Target, a DUF3298 domain-containing protein from Acidobacteriota: MKLADLFKPSSKYLNKIAEYSLNDLKNRKDPETGENMGIAQDIWEEGAAPTADNYSNWNVTKKGLLITFPAYQVAAYAYGPQTVIVPYSALKDIVRPDGALRKSAK

Starting design, a 68-residue minibinder: NSFLAGVPLKPNQVKGMKRELDYLKKKKAAGELSADDDAEVKFILASLASFRKRDPAKFRAIIKEVDN

Here is the predicted structure of the unmutated complex.
Amino acid sequence: MKLADLFKPSSKYLNKIAEYSLNDLKNRKDPETGENMGIAQDIWEEGAAPTADNYSNWNVTKKGLLITFPAYQVAAYAYGPQTVIVPYSALKDIVRPDGALRKSAK
Amino acid sequence: NSFLAGVPLKPNQVKGMKRELDYLKKKKAAGELSADDDAEVKFILASLASFRKRDPAKFRAIIKEVDN
């Protein structure tokens, strides 16, 4: 199953997911301190650009669409792989009615 | 854990590896390469070599794209 299969045709789903993901990465909070992490200033934005290759590592979860960026894709190795959870509320207008994301949309 | 054997690399992963390698080469020239930095150089080179061996045509295409 490809990521595109979850969304309506011509939905520009990559643009929507990429906008959310890049904003999340650039404002990434340390869960312990609440401050922006150092990675937020060191993101390589082209690694989160809206291309199918950049978003090929994904999973559907109860909390949202999980995007994984492997090491070296959006930041230096010291930061490790990065994950973003795109909430289904941000995607509800573009998901297929009969798709895997249907259960998580209102 | 030591390197990414057999895993296909994405173009932007290779671009990031080359960016980091360029940075680490400058750090070496300045005499500032730590043991952890040296291990990362070896990790990058081994990962790229493994990818090149498995799919030389794709590796060359990605390298050409990244260098432009």

The site on the target includes a polar patch (Asp53, Asn54, Ser56, Asn57), a loop running from Pro70 to Gln73, and the nearby Trp44, Glu46 and Tyr77. The binder meets it with an N-terminal loop and two helices. All structures and outcomes here are computed predictions, not laboratory measurements. Each variant is made from, and compared with, the best design so far, called the template.

## Variant 1: K10S, F43W

Binder loop residue Lys10 hydrogen-bonds to the target's Ser56, Asn57, Gln73 and Asp53 backbone, and rests on Pro70. Phe43, in helix 2, lies against target Tyr72 and Tyr77. With K10S and F43W applied, binding is presumably much reduced. No reliable pose emerges. Serine is probably too short to span lysine's partners, though the bulkier tryptophan may contribute.

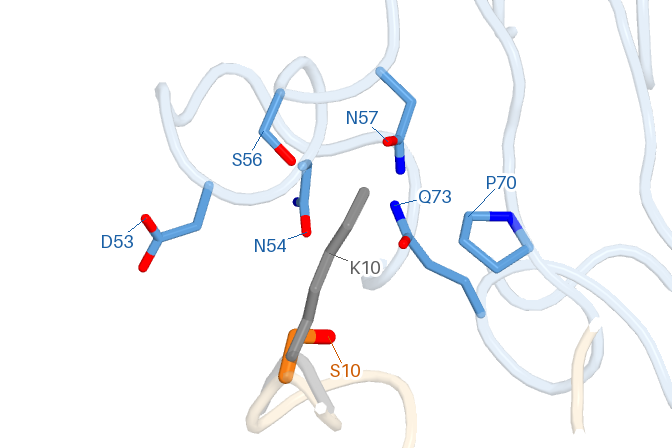
K10S near target Asp53, Ser56, Asn57 and Gln73, with the old side chain gray, the new one orange and target residues blue. The close-ups each come from a single predicted structure, whose polar contacts are dashed; a bond that most other predictions lack is treated as absent in the text.

## Variant 2: K10F, N12T

Lys10 changes along with Asn12, a helix 1 residue that touches target Gly47 and hydrogen-bonds to Asn54 and the Glu46 backbone. If K10F and N12T are made, binding is likely to be far poorer. The binder cannot be placed with confidence. Phenylalanine's ring offers the polar patch no hydrogen-bond donor, but the two effects cannot be separated.

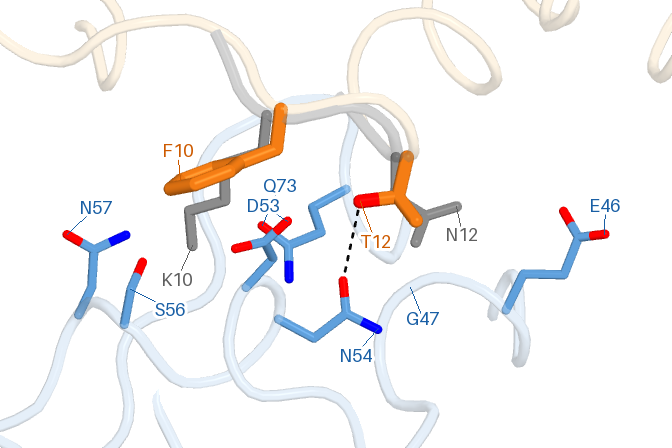
K10F and N12T near target Glu46, Asp53, Asn54 and Asn57.

## Variant 3: M17W, R19V

In helix 1, Met17 leans on target Tyr72 and Arg19 on target Trp44. For the M17W, R19V variant, the interface is predicted to bind about as well as before. The pose changes, however: Trp17 meets target Asn59, Leu66 and the Val60 backbone, while Val19 meets Thr83. The tie therefore says little about the original site, and the template stays.

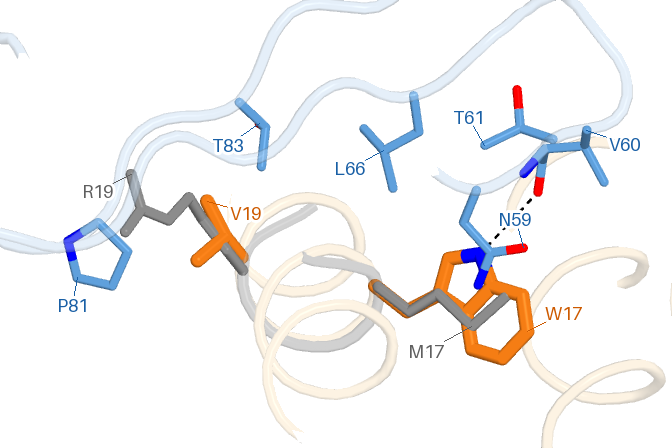
M17W and R19V near target Asn59, Val60, Leu66 and Thr83, with the old binder laid onto the new pose.

## Variant 4: K10N, F43Y

These edits replace Lys10 at the target's polar patch and Phe43 against its two tyrosines. With K10N and F43Y applied, binding is presumably reduced. Asn10 bonds only to target Gln73, Tyr43 touches only Tyr72, and binder Glu65 sits near the similarly charged target Glu46. A short amide seems unable to stand in for lysine, although both positions lose contacts.

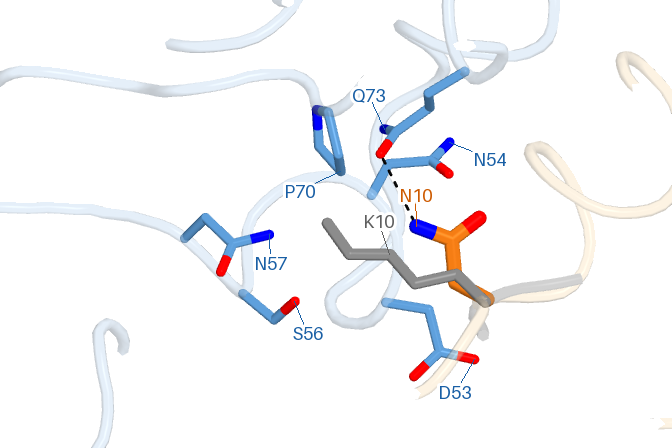
K10N near target Asp53, Ser56, Asn57 and Gln73.

## Variant 5: K10T, K26A

Lys10 holds its hydrogen-bond network, whereas Lys26 in helix 1 has no lasting contact with the target. If K10T and K26A are made, binding is likely to be much poorer. No dependable pose is found. Since Lys26 lies outside the interface, threonine's short reach at position 10 is the likelier cause.

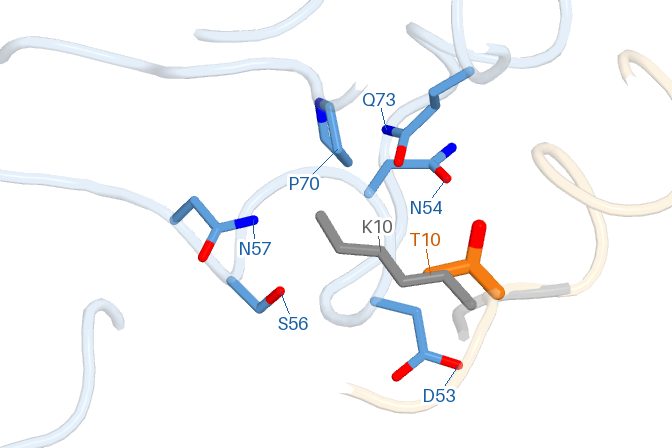
K10T near target Asp53, Ser56, Asn57 and Gln73.

## Variant 6: N12L

Binder Asn12 bridges target Asn54 and the Glu46 backbone. For the N12L variant, the interface is predicted to bind worse. Leu12 touches only Glu46, and binder Lys10 loses target Asn57 and Pro70. The branched side chain apparently gives up hydrogen bonds without fitting well enough to compensate.

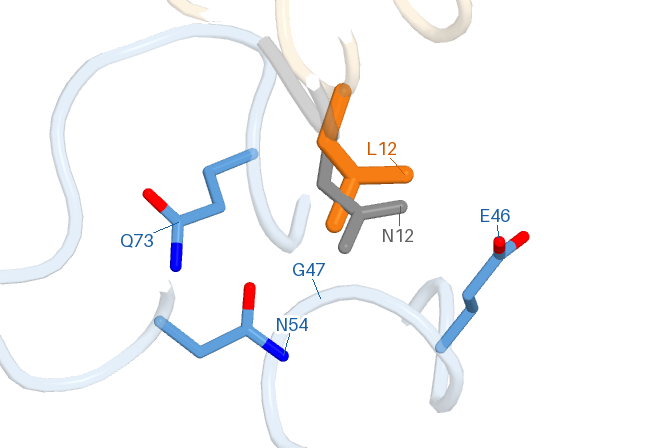
N12L near target Glu46, Gly47 and Asn54.

## Variant 7: F43L, I44L

Binder Phe43 and Ile44 both press on target Tyr72, and Phe43 also reaches Tyr77. With F43L and I44L applied, binding is presumably weakened. Leu44 keeps Tyr72, but Leu43 only grazes it and misses Tyr77. Loss of aromatic packing is a plausible reason, though neither edit is tested alone.

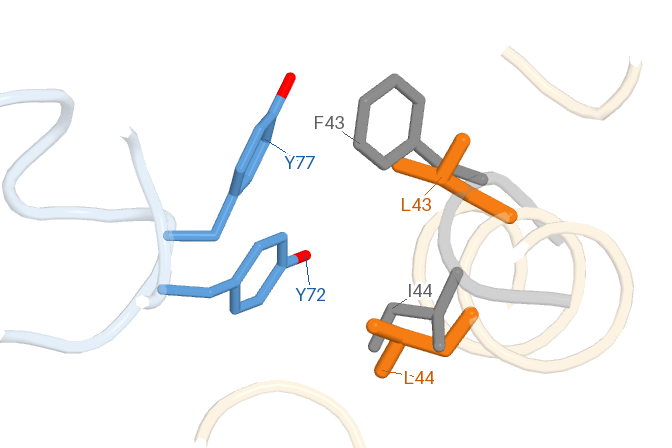
F43L and I44L near target Tyr72 and Tyr77.

## Variant 8: R19S

Binder Arg19 lies against the ring of target Trp44. If R19S is made, binding is likely to be poorer. Ser19 makes no stable contact, suggesting that this pose needs a long side chain here to reach the target.

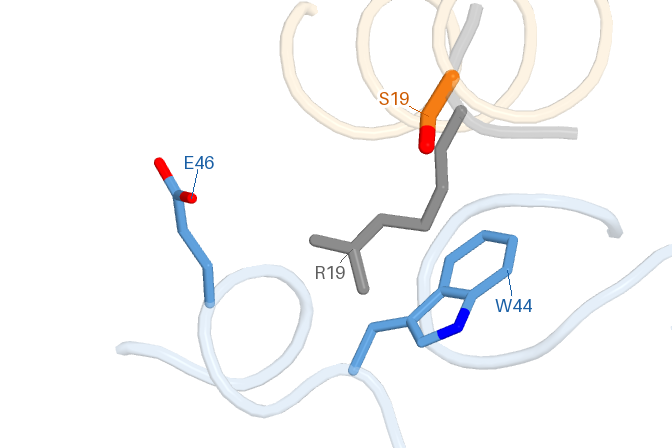
R19S near target Trp44 and Glu46.

## Variant 9: M17S

Binder Met17 sits against target Tyr72. For the M17S variant, the interface is predicted to bind far worse. The complex has no trustworthy pose. Small, polar serine probably leaves the tyrosine uncovered. Since the variant with tryptophan here docks differently, methionine's size and flexibility may suit this spot.

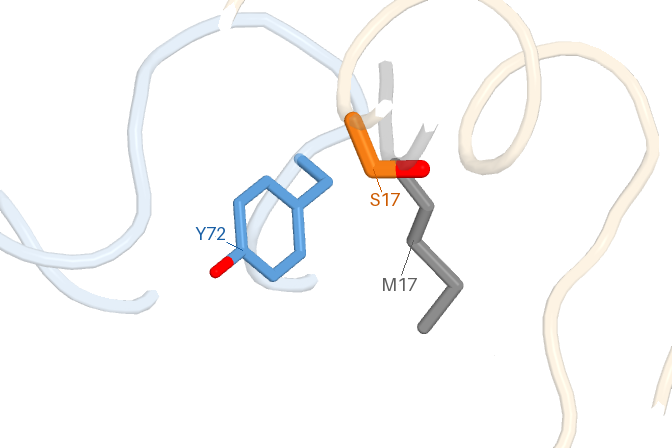
M17S near target Tyr72.

## Variant 10: N12M, K58L

Asn12 contacts target Glu46, Gly47 and Asn54, while Lys58 in helix 3 has no persistent target partner. With N12M and K58L applied, binding is presumably enhanced. Met12 lies across target Glu46, Gly47 and Gln73, and binder Phe3 and Leu4 gain target Pro81 and Tyr72, respectively. Unbranched methionine may follow this surface better than leucine does. Leu58 makes no steady contact, but an indirect effect is possible. Both edits enter the template.

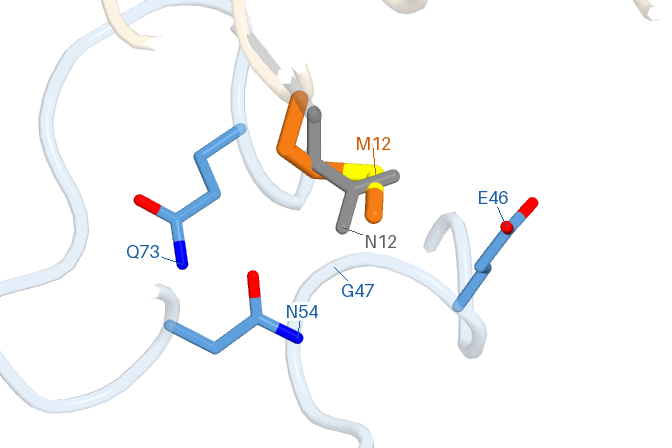
N12M near target Glu46, Gly47, Asn54 and Gln73.

## Variant 11: L4W, Q13D

Binder loop residue Leu4 touches target Ala71 and Tyr72. Gln13, in helix 1, rests on target Pro70 and hydrogen-bonds to the Ala71 backbone. If L4W and Q13D are made, binding is likely to be far poorer. The predicted placement is unreliable. Tryptophan may crowd the target loop, or the shorter, charged aspartate may fail to keep the backbone bond.

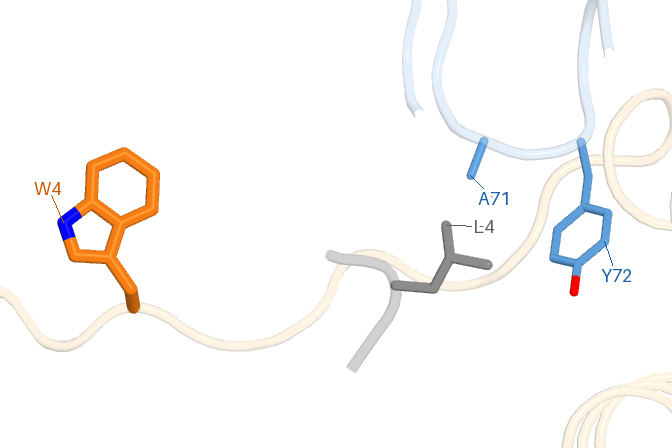
L4W near target Ala71 and Tyr72, with the variant laid onto the template's pose.

## Variant 12: G16Q

Gly16 in helix 1 only brushes target Trp44 and Tyr72. For the G16Q variant, the interface is predicted to bind better. Gln16 contacts both rings and hydrogen-bonds to the target Gln73 backbone. It appears to fill a gap while satisfying its polar tip, and glutamine also favors helices more than glycine does. G16Q joins the template.

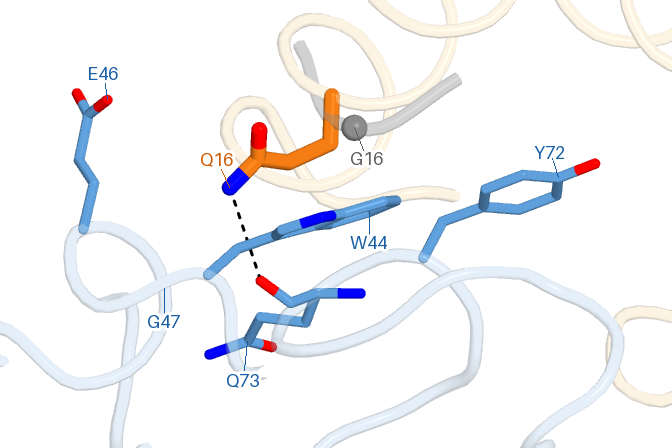
G16Q near target Trp44, Tyr72 and Gln73.

## Variant 13: F3L

Binder Phe3 covers target Tyr77, Gly80 and Pro81. With F3L applied, binding is presumably reduced. Leu3 keeps only Tyr77, and hydrogen bonds from binder Lys10 to Ser56 and Gln16 to Gln73 disappear. The flat phenyl ring seems to fit this patch better, perhaps steadying the wider interface.

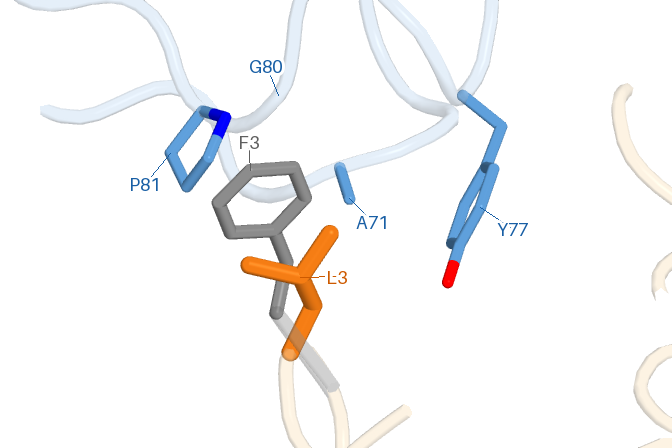
F3L near target Tyr77, Gly80 and Pro81.

## Variant 14: S2F, K10N

Binder Ser2 skims target Tyr77, and Lys10 occupies the polar patch. If S2F and K10N are made, binding is likely to be much poorer. Phe2 gains packing and a backbone hydrogen bond with Tyr77, but binder Phe3 loses its packing, and Asn10 again bonds only to target Gln73. The lost lysine network is the likelier cause, as every replacement there accompanies a decline.

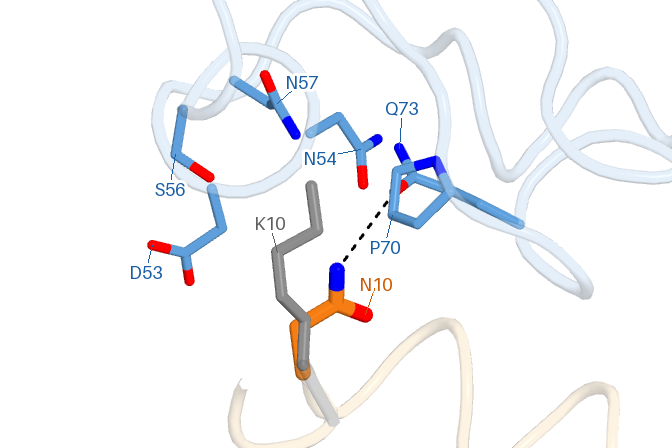
K10N near target Asp53, Ser56, Asn57 and Gln73.

## Variant 15: F3W, Q13V

Binder Phe3 spans target Tyr77, Gly80 and Pro81, while Gln13 engages Pro70 and the Ala71 backbone. For the F3W, Q13V variant, the interface is predicted to bind worse. Trp3 touches only Tyr77, Val13 keeps only Pro70, and binder Leu4 loses Ala71 and Tyr72. Either a poorly fitting ring or valine's inability to make the hydrogen bond could be responsible.

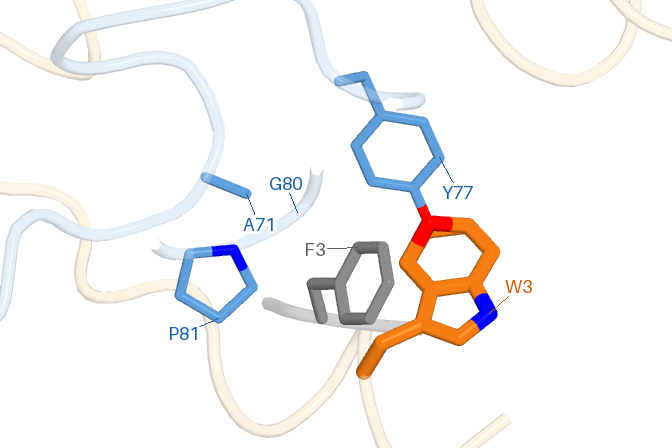
F3W near target Ala71, Tyr77, Gly80 and Pro81.

## Variant 16: Q16R, R19Y

Binder Gln16 sits against target Trp44 and Tyr72 and bonds to Gln73, while Arg19 now forms a salt bridge with target Glu46. With Q16R and R19Y applied, binding is presumably greatly reduced. No convincing pose results. Arginine may be too large for position 16, and tyrosine cannot keep the salt bridge.

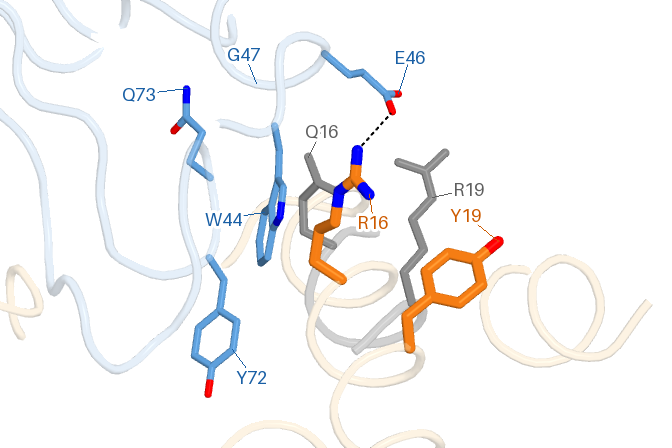
Q16R and R19Y near target Trp44, Glu46, Tyr72 and Gln73.

## Variant 17: S2F, E20F

Binder Ser2 has only slight contact with target Tyr77, and Glu20 in helix 1 lies against target Trp44 and Tyr72. If S2F and E20F are made, binding is likely to be better. Phe2 takes over packing on Tyr77 as Phe3 loses its own, and Phe20 meets target Trp44 and Ala76. A nonpolar ring plausibly suits that surface better than a carboxylate, though neither edit is isolated. Both enter the template.

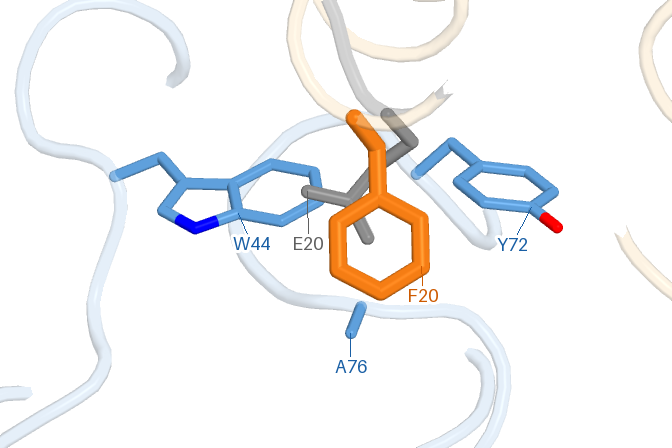
E20F near target Trp44, Tyr72 and Ala76.

## Variant 18: Q16G

Binder Gln16 contacts target Trp44, Tyr72 and Gln73, including its bond to the Gln73 backbone. For the Q16G variant, the interface is predicted to bind far worse. Gly16 hardly reaches either ring, and new contacts by binder Arg19 and Phe20 do not compensate. This reversal supports the inference that the gap needs filling.

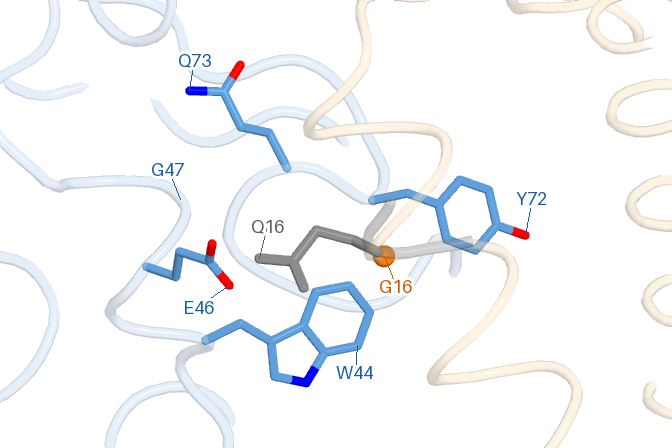
Q16G near target Trp44, Tyr72 and Gln73.

## Final design

The best design overall is variant 17, which carries S2F, N12M, G16Q, E20F and K58L. Its interface is modelled with confidence, and it is predicted to bind far better than the starting design.

Final sequence: NFFLAGVPLKPMQVKQMKRFLDYLKKKKAAGELSADDDAEVKFILASLASFRKRDPALFRAIIKEVDN

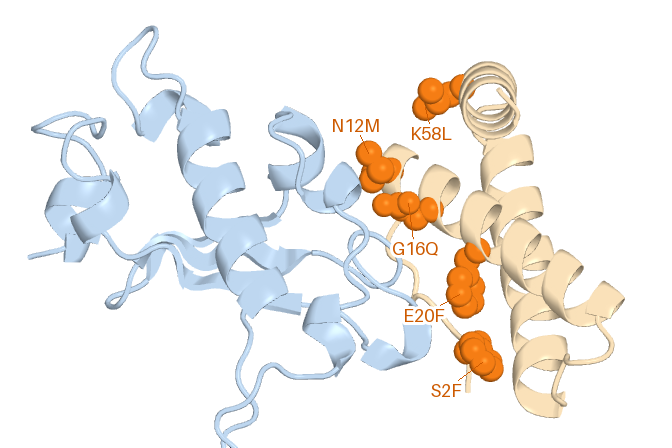
The final complex, with the target pale blue, the binder pale orange and side chains that differ from the start as orange spheres.

## What this target wants

The predictions favor a long, positively charged donor at binder position 10, where lysine ties together the target's polar patch and Gln73. They favor glutamines at 13 and 16, which combine packing with hydrogen bonds to the backbone of target Ala71 and Gln73. Around target Glu46, they favor binder Met12 for packing and Lys15 and Arg19 for salt bridges.

The target's aromatic residues appear to want nonpolar cover: binder Met17 and Ile44 on Tyr72, Phe20 on Trp44, and an N-terminal phenylalanine on Tyr77. The evidence for Gln13, Met12, Phe2 and Phe20 comes from paired edits and is less certain.

The predictions argue against replacing binder Lys10, shrinking positions 16, 17 or 19 to glycine or serine, and placing leucine at 3 or 12. Extra bulk alone does not appear to help, since no variant that adds tryptophan improves on its template.